Scientist: The target is the UPF0738 protein SAHV_0999 from Staphylococcus aureus: MRLYINEIKIKDDILYCYTEDSIKGLSEVGQMLVDSDNYAFAYTLDDGKAYAYLIFVQETWTMLHENTTKKIIINDELELTEFHQELTYILDNIKGNNNYGKEFVATVEETFDIE

The starting antibody Fv, numbered sequentially along each chain, is: VH: EVQLVESGGGLVQPGGSLRLSCAASGFTLSKYQMNWVRQAPGKGLEWVGEIIRRSGKDTTHYAESVKGRFTISRDDSKNSLYLQMNSLKTEDTAVYYCARGRPPGDLSSKGQDDSYPWGQGTTVTVSS VL: DIVMTQTPLSLSVTPGQPASISCKSSQSLLNVFGYTQLNWVLQKPGQSPQRLIYEVSNRDSGVPDRFSGSGSGTDFTLKISRVEAEDVGVYYCMQDLNPPTFGQGTKLEIK

In silico complex, binder last:
């Protein structure tokens, strides 16, 4: 199940992210995945039986990059405690690695200020 | 240009051990899923195992036929992949290839953009 | 493990004629993002394997457009619209969903 983040707000040093889908019963797994064809990152959740994925599309990336020290809370109910570390891990793998796709890599490096 | 060169093959008796090496050039090996694949004489291809970096750590997986006997590792400073083979059996006789896999964590269709994503192979013969 | 079954296992084709190879998987090859992780690999005589097709229908760089892949669910096909002498070798379908497995191979020969 894919849950698209379509709104991000900053309040009281917290990054509030919203999806239209219910996240009730979901807890974080924390592994970050990539959909390079659609320019998205996927943060893994589960309900104890199956995986669900929070989808952070390209439009969210600048906000994520600018707020690396802020807690991330989804739908006012779930904190993603591993988000920034997992994003850092996957960005390091993407850096200079055109096997993710040359245009995708260039876009990521530009957006996240990767040298 | 991307190149993978396997070495370390040879003749070994059943129960013996052998370590294969795969030297990578033209890319940073640790940034990719890497595979070992083998081909017994006159037979098809058989996946042996993989190494992939997830969440900053190397993770390995193996085919059931080799689990517990083979160990995949890599040395980032030498840009090299290894296959340690222990308790060898005659059915392990094969040409062993290393192959570059998908980018870590990417589930879309992209992959390497090279003509030769596999090495030339190194031959292992397990015989009395 | 996902079992990949190829038919035919051997194929003899007159130059210039089409060829078709079928591959069936024991289960769906869709990943969680909706991509189908089905590949075609060619091993020419005396050479290492090389990937031809990824994600069912996408040709790798340098692969002639006479090669085409198709299929969905568990049924996949590789077609060569006009076989040439350089196309001889063993063709494998391969899934890399979890863990990677190969079909038995289809040996293509020129008649």
């Amino acid at each position: 199940m894919r849950l698209y983040i379509n709104e991000i707000k900053i309040k009281d040093d917290i990054l509030y992210c919203y999806t239209e889908d219910s996240i009730k019963g979901l807890s974080e797994v924390g592994q970050m995945l990539v959909d390079s064809d659609n320019y998205a990152f996927a943060y893994t959740l589960d309900d104890g039986k199956a995986y669900a994925y929070l989808i952070f599309v390209q439009e969210t990336w600048t906000m994520l990059h600018e707020n690396t020290t802020k807690k991330i809370i989804i739908n006012d109910e779930l904190e993603l405690t591993e988000f920034h570390q997992e994003l850092t891990y996957i960005l390091d793998n993407i850096k200079g690695n055109n096997n993710y796709g040359k245009e995708f890599v260039a876009t990521v490096e530009e957006t996240f200020d990767i040298e | 240009e991307v190149q993978l060169v396997e070495s370390g093959g040879g003749l070994v008796q059943p129960g013996g051990s052998l370590r294969l090496s795969c030297a990578a050039s033209g890319f940073t090996l640790s940034k990719y899923q890497m595979n070992w694949v083998r081909q017994a004489p006159g037979k098809g291809l058989e996946w042996v195992g993989e190494i992939i970096r997830r969440s900053g750590k190397d993770t390995t997986h193996y085919a059931e036929s080799v689990k517990g006997r083979f160990t995949i590792s890599r040395d980032d400073s030498k840009n090299s992949l290894y296959l340690q083979m222990n308790s060898l059996k005659t059915e392990d006789t094969a040409v062993y290839y290393c192959a570059r896999g998908r980018p870590p964590g990417d589930l879309s269709s992209k992959g390497q953009d090279d003509s030769y994503p596999w090495g030339q192979g190194t031959t292992v013969t397990v015989s009395s | 493990d996902i079992v990949m079954t190829q038919t035919p296992l051997s194929l003899s084709v007159t130059p210039g004629q089409p060829a078709s190879i079928s591959c069936k998987s024991s289960q769906s090859l869709l990943n969680v993002f909706g991509y189908t992780q089905l590949n075609w690999v060619l091993q020419k005589p005396g050479q290492s394997p090389q990937r031809l097709i990824y994600e069912v229908s996408n040709r790798d760089s340098g692969v002639p457009d006479r090669f085409s892949g198709s299929g969905s669910g568990t049924d996949f096909t590789l077609k060569i619209s006009r076989v040439e002498a350089e196309d001889v070798g063993v063709y494998y379908c391969m899934q890399d969903l979890n863990p990677p497995t190969f079909g038995q191979g289809t040996k293509l020969e020129i008649k």

Colleague: Every structure and binding outcome here comes from prediction rather than measurement.

Scientist: What happens with heavy-chain S55M in CDR-H2, plus S108H and K110N in CDR-H3?

Colleague: Computed binding stays about the same, so the starting design is kept. Met55 trades a hydrogen bond to target Glu86 for contact with Gln85. His108 still bonds to target Ser36 and Asp37, and position 110 only grazes the target either way. Heavy-chain Arg54 gains a salt bridge while Lys31 loses hydrogen bonds, so the changes may cancel.

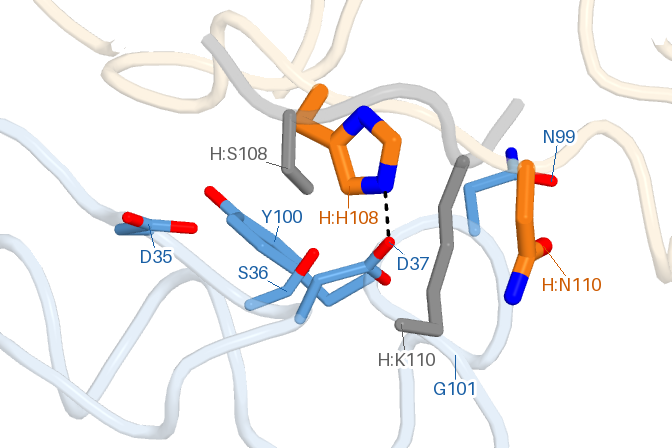
Heavy-chain S108H and K110N near target Ser36, Asp37 and Gly101, with old side chains gray, new ones orange and target residues blue. Only one of the repeated predictions is pictured each time, with dashes for its possible hydrogen bonds; only those that persist from model to model count as bonds in the text.

Scientist: And heavy-chain D106L alone, in CDR-H3?

Colleague: Predicted affinity is much higher, making this the best design so far. Leucine gives up aspartate's hydrogen bonds to target Ser36 and its contact with Val34, but stays against Tyr100. Next door, heavy-chain Leu107 gains packing against target Val34 and Asp35. A nonpolar side chain probably costs less to bury beside the aromatic ring than a carboxylate, which must shed water.

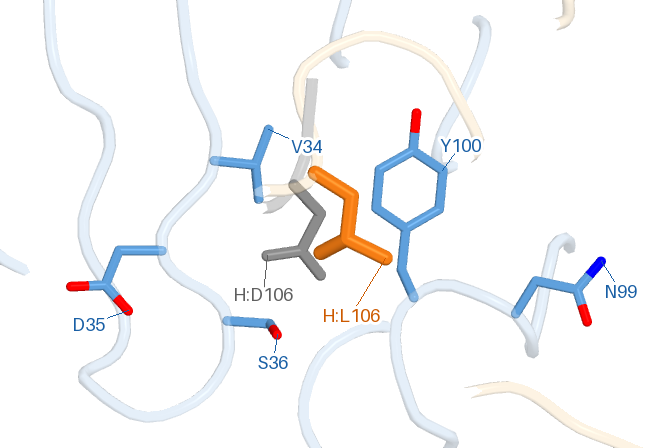
Heavy-chain D106L with target Val34, Ser36 and Tyr100.

Scientist: With Leu106 in place, what about heavy-chain R53K and R54I, plus light-chain V32P?

Colleague: The calculation disfavors them, and they are dropped. In CDR-H2, Lys53 rests against target Tyr89 but lacks the backbone hydrogen bond that Arg53 makes there. Ile54 keeps the contact with target Gln31, as does Pro32 in CDR-L1 with target Tyr53. The lost bond may matter, but no edit is isolated.

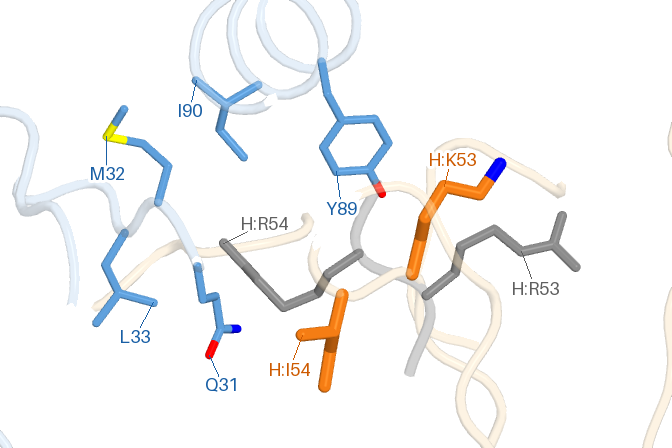
Heavy-chain R53K and R54I with target Gln31 and Tyr89.

Scientist: How do heavy-chain R54L and S115D fare with light-chain Y35R?

Colleague: Computed binding goes down sharply, and there is no reliable bound arrangement to inspect. In the best design so far, Arg54 touches target Gln31, Ser115 bonds to target Asn99, and Tyr35 both touches and hydrogen-bonds to target Asp35 and Asp37. Arginine might seem suited to those acids, but this combination gives that idea no support.

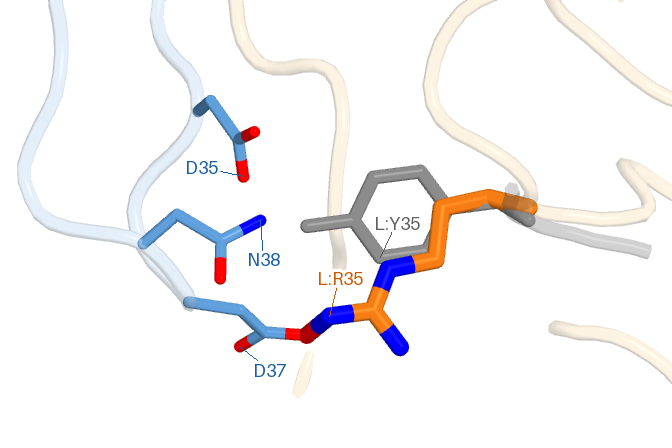
Light-chain Y35R with target Asp35, Asp37 and Asn38.

Scientist: What does heavy-chain G105F do in CDR-H3?

Colleague: It is predicted to destabilize the complex. The backbone hydrogen bond to target Val34 survives, and the ring adds contacts with Tyr89, Ile90 and Asn93. However, heavy-chain Arg53 loses its bond to target Tyr89, and heavy-chain Pro104 loses contact with target Asn93. The ring may be crowding out its neighbors.

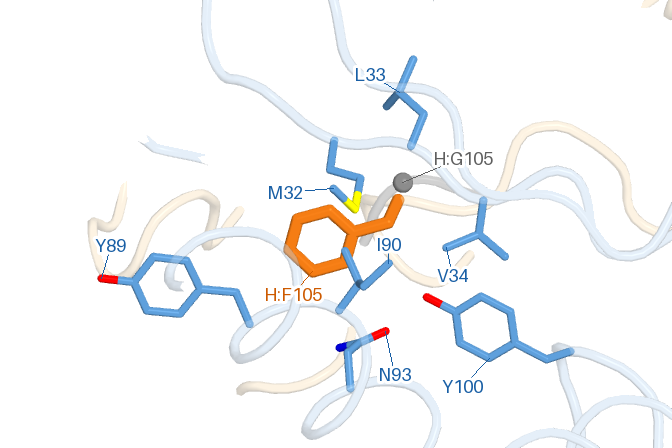
Heavy-chain G105F with target Val34, Tyr89, Ile90 and Asn93.

Scientist: And heavy-chain G105M?

Colleague: Predicted affinity is much lower, so glycine stays. Methionine keeps the bond to target Val34 and reaches Ile90 and Asn93, but heavy-chain Pro104 now also loses its backbone bond to target Tyr100. Both replacements suggest that the loop needs glycine's compactness or backbone freedom, though bulk alone cannot explain why methionine fares worse.

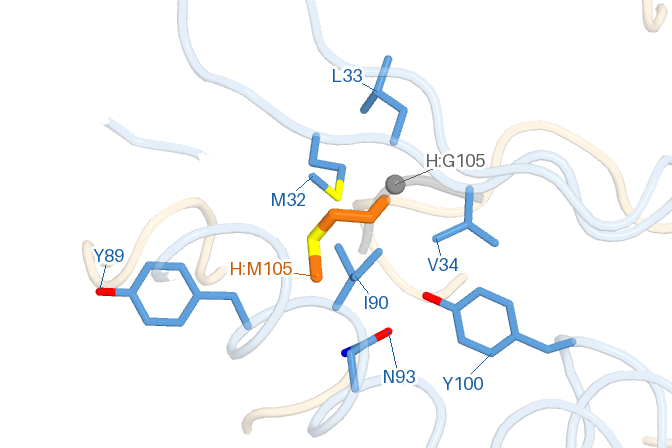
Heavy-chain G105M with target Val34, Ile90, Asn93 and Tyr100.

Scientist: The next step combines heavy-chain R54I and K110S with light-chain F33M. What follows?

Colleague: The predicted effect is negative. Ile54 still meets target Gln31, while Ser110 replaces a salt bridge to target Asp37 with hydrogen bonds to Ser36 and Asp37. In CDR-L1, Met33 touches target Arg2 and Ile55 but loses phenylalanine's contacts with Ala42 and Tyr53. A flat ring may fill that patch better, though the other edits could contribute.

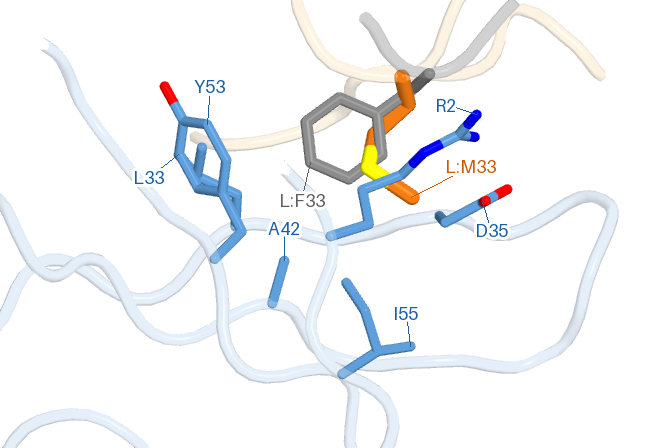
Light-chain F33M with target Arg2, Ala42, Tyr53 and Ile55.

Scientist: What about heavy-chain S55V and S115Q with light-chain V32E?

Colleague: Predicted affinity is essentially unchanged, and none is kept. Val55 exchanges the bond to target Glu86 for packing against Gln85 and Tyr89. Gln115 still bonds to target Asn99, now at its backbone, and Glu32 adds a hydrogen bond to the existing contact with target Tyr53. These sites appear to accept varied chemistry.

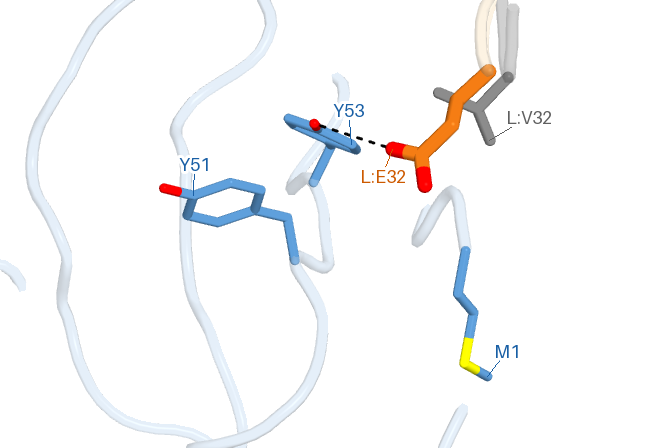
Light-chain V32E with target Met1, Tyr51 and Tyr53.

Scientist: And heavy-chain L107T, in CDR-H3?

Colleague: The predicted effect is neutral, so leucine remains. Threonine preserves the packing against target Leu33 and Val34 and the backbone pairing with Val34. It loses contact with Asp35 but adds a hydrogen bond to Val34's backbone, which may compensate for its smaller nonpolar surface.

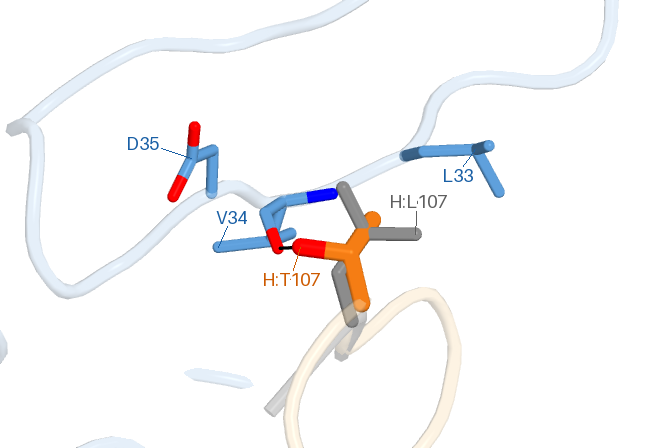
Heavy-chain L107T with target Leu33, Val34 and Asp35.

Scientist: What comes of heavy-chain R53K and Q112M with light-chain V32P?

Colleague: Computed binding holds level, and the edits are set aside. This time Lys53 retains the backbone bond to target Tyr89. In CDR-H3, Met112 lies against target Asn99 where glutamine meets Asn98, and Pro32 takes over valine's contact with target Tyr53. These look like even exchanges.

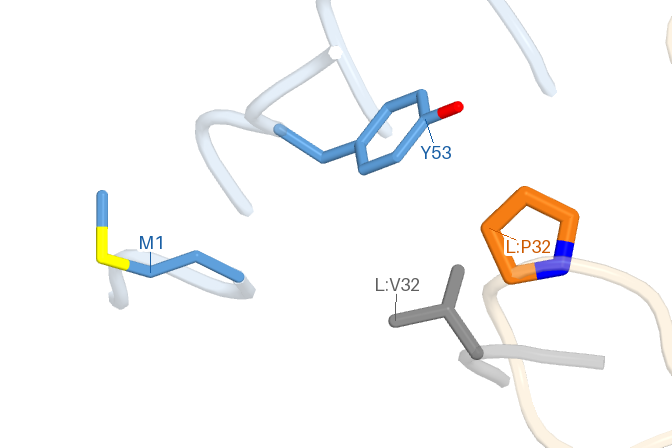
Light-chain V32P with target Met1 and Tyr53.

Scientist: How about heavy-chain L106M with light-chain F33L and Y35W?

Colleague: The calculation strongly disfavors this set. Met106 keeps the contact with target Tyr100 and adds Val34. Leu33, however, leaves target Arg2, Ala42 and Tyr53 for Asp35, and Trp35 loses tyrosine's hydrogen bonds, merely brushing target Asp37. Disruption of the CDR-L1 aromatic pair is a plausible cause, although methionine may share the blame.

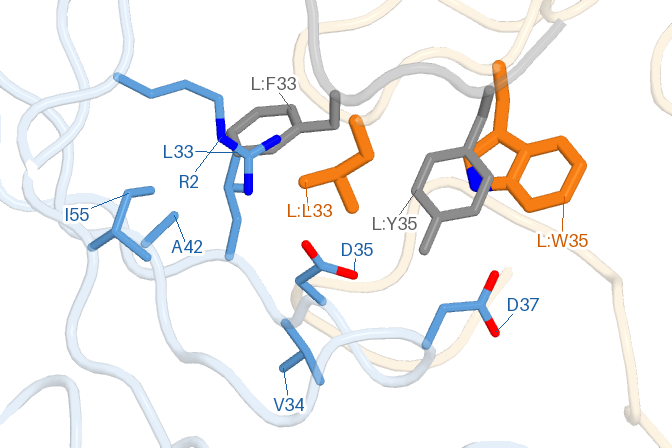
Light-chain F33L and Y35W with target Arg2, Asp35, Asp37 and Ala42.

Scientist: And heavy-chain Q112M and D113E with light-chain V32P?

Colleague: Computed binding goes up slightly, and all three join Leu106 in the best design so far. Asp113 has no stable partner, whereas Glu113 touches and hydrogen-bonds to target Asn98, and its backbone bonds to Asn99. Met112 again shifts to target Asn99, and Pro32 stays against target Tyr53. Glutamate's extra reach may be what helps, but it is not tested alone.

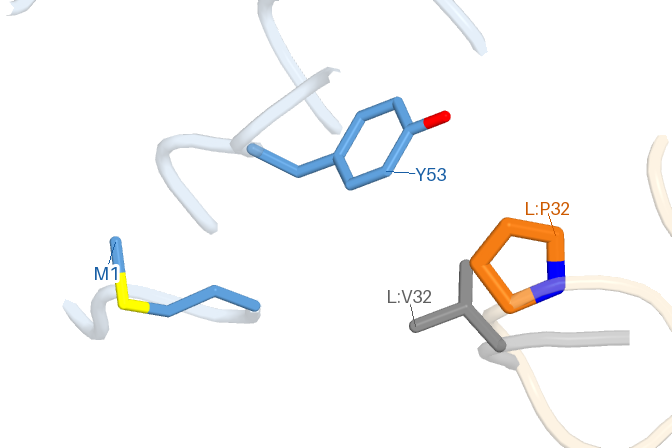
Light-chain V32P beside target Met1 and Tyr53.

Scientist: From there, what do heavy-chain Y32F, R53L and K110S do?

Colleague: They are predicted to stabilize the complex and are carried forward. In CDR-H1, Phe32 rests against target Asn99, giving up tyrosine's hydrogen bonds to Asn97 and Asn99. Leu53 lets go of target Tyr89, while Ser110 bonds to target Asp37, which lysine only skims in the preceding design. Having fewer polar groups to strip of water might help, but the contacts do not clearly explain the gain.

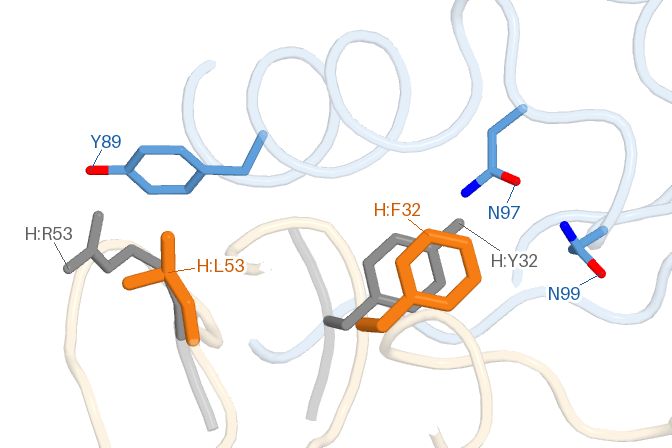
Heavy-chain Y32F and R53L with target Tyr89, Asn97 and Asn99.

Scientist: What about heavy-chain S30R and Q33D in CDR-H1, with R102K in CDR-H3?

Colleague: Predicted affinity is probably lower, so they are left out. None of the original residues steadily touches the target, and of the new ones only Arg30 does, through a salt bridge to target Asp92. Meanwhile heavy-chain Ser108 loses its bond to target Asp37, and light-chain Tyr35 its packing against target Asp35, perhaps outweighing that bridge.

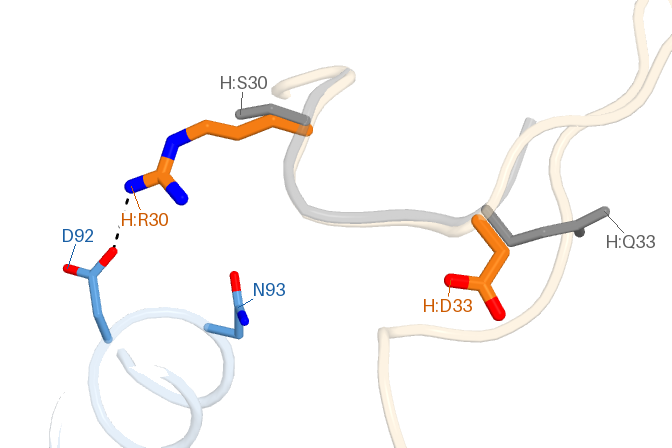
Heavy-chain S30R and Q33D with target Asp92 and Asn93.

Scientist: And heavy-chain M34I, I52K and R102K, one in each CDR?

Colleague: Computed binding goes down. These positions have no lasting contact with the target before or after, so the effect is presumably indirect, perhaps through loop shape. Target Asp37 again loses its bond to heavy-chain Ser108, and now has the like charge of light-chain Glu55 nearby.

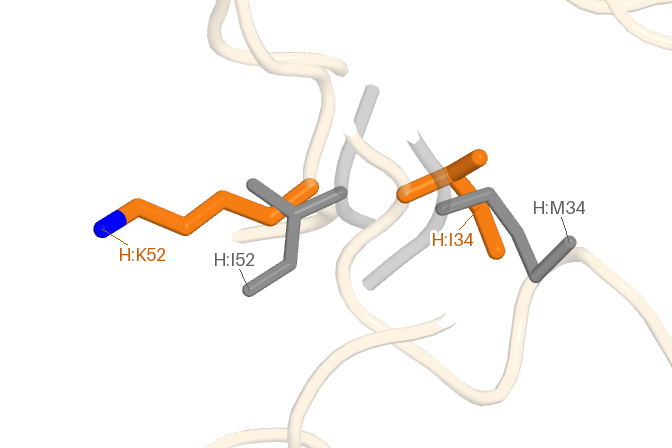
Heavy-chain M34I and I52K, with no target residue close enough to be drawn.

Scientist: How do heavy-chain K31R, L107N and E113H fare?

Colleague: The predicted effect is strongly negative. Arg31 keeps lysine's bonds to the backbone of target Asp92 and Lys95 and adds a salt bridge to Asp92. But Asn107 retains only the backbone pairing with target Val34, losing leucine's packing along that strand, and His113 loses glutamate's hold on target Asn98 and Asn99. Those CDR-H3 losses probably dominate.

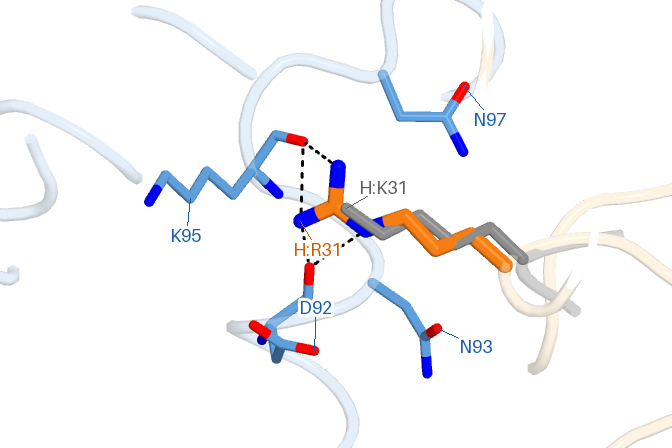
Heavy-chain K31R with target Asp92, Asn93 and Lys95.

Scientist: What happens with heavy-chain R54I and L106D plus light-chain P99H?

Colleague: This step is disfavored by the calculation. Ile54 maintains contact with target Gln31, and position 99 in CDR-L3 has no steady partner either way. Asp106 recovers its hydrogen bonds to target Ser36, while heavy-chain Leu107 loses packing against target Val34 and Asp35. That mirrors the earlier D106L step, making the reversal a likely contributor.

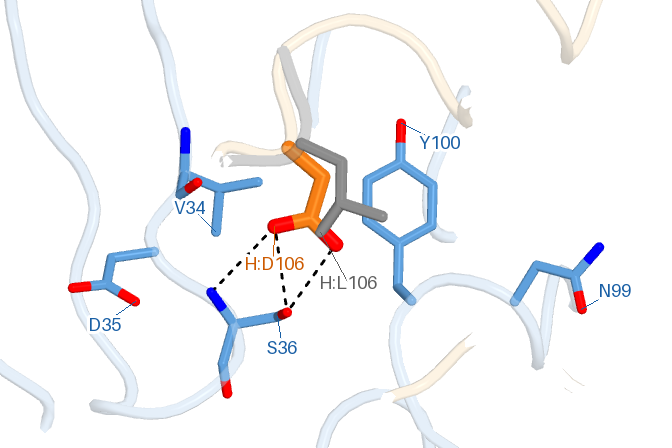
Heavy-chain L106D with target Val34, Ser36 and Tyr100.

Scientist: And heavy-chain L106S alone?

Colleague: Predicted affinity is far lower. Serine still touches target Tyr100 but offers much less nonpolar surface. Since it is also uncharged, leucine's advantage seems to involve hydrophobic bulk, beyond simply removing aspartate's charge.

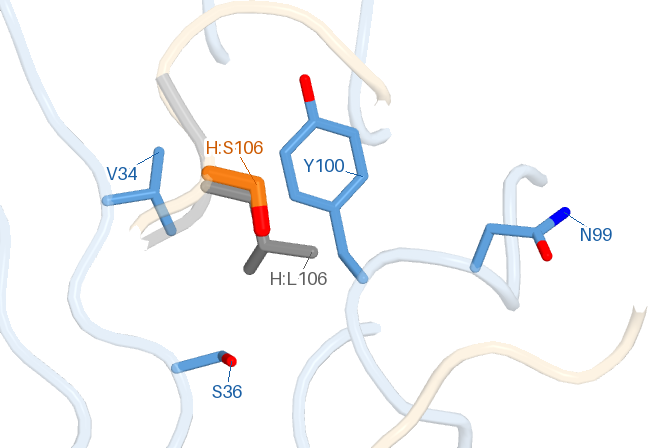
Heavy-chain L106S with target Val34, Ser36 and Tyr100.

Scientist: What about heavy-chain Q33D with light-chain L29V and N98S?

Colleague: They are predicted to destabilize the complex and are not kept. None of these loop positions holds a steady target contact, before or after. Elsewhere, heavy-chain Phe32 leaves target Asn99 and heavy-chain Ser55 loses its bond to target Glu86. The loops may shift, but the cause is unclear.

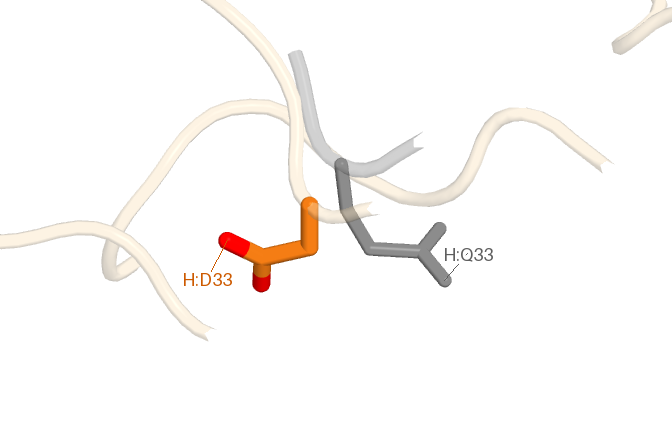
Heavy-chain Q33D, with no target residue near enough to be shown.

Scientist: Which design comes out best overall?

Colleague: The one carrying heavy-chain Y32F, R53L, D106L, K110S, Q112M and D113E with light-chain V32P. Its predicted affinity is far higher than the starting design's, and its interface is modelled with confidence.

Its sequence is: VH: EVQLVESGGGLVQPGGSLRLSCAASGFTLSKFQMNWVRQAPGKGLEWVGEIILRSGKDTTHYAESVKGRFTISRDDSKNSLYLQMNSLKTEDTAVYYCARGRPPGLLSSSGMEDSYPWGQGTTVTVSS VL: DIVMTQTPLSLSVTPGQPASISCKSSQSLLNPFGYTQLNWVLQKPGQSPQRLIYEVSNRDSGVPDRFSGSGSGTDFTLKISRVEAEDVGVYYCMQDLNPPTFGQGTKLEIK

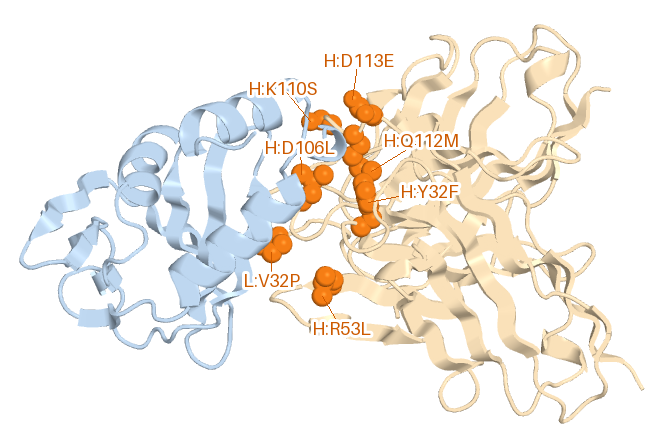
The whole final complex, with the target pale blue, the binder pale orange and side chains that differ from the start as orange spheres.

Scientist: So what does this target want from a binder?

Colleague: The predictions favor a CDR-H3 that pairs its backbone with target Val34, through heavy-chain Gly105 and Leu107, and meets target Tyr100 with heavy-chain Pro103, Pro104 and Leu106. The clearest preferences are glycine at 105 and hydrophobic leucine at 106. Position 107 accepts leucine or threonine, both of which lie against the target strand.

Around that core, the evidence comes from combined edits. On the heavy-chain side, the favored design offers Ser108 and Ser110 as hydrogen-bond partners for target Asp37, Glu113 for target Asn98, and nonpolar Phe32 and Met112 against target Asn99. On the light-chain side, it keeps aromatic Phe33 against target Arg2, Ala42, Tyr53 and Ile55, and Tyr35 bonded to target Asp35 and Asn38. Heavy-chain 55 and light-chain 32 appear more tolerant.

The predictions argue against bulky residues at heavy-chain 105, small polar or acidic ones at 106, and replacing the light-chain aromatic pair. They also discourage treating noncontacting loop residues as free to change, or accepting a new salt bridge at the cost of the central packing.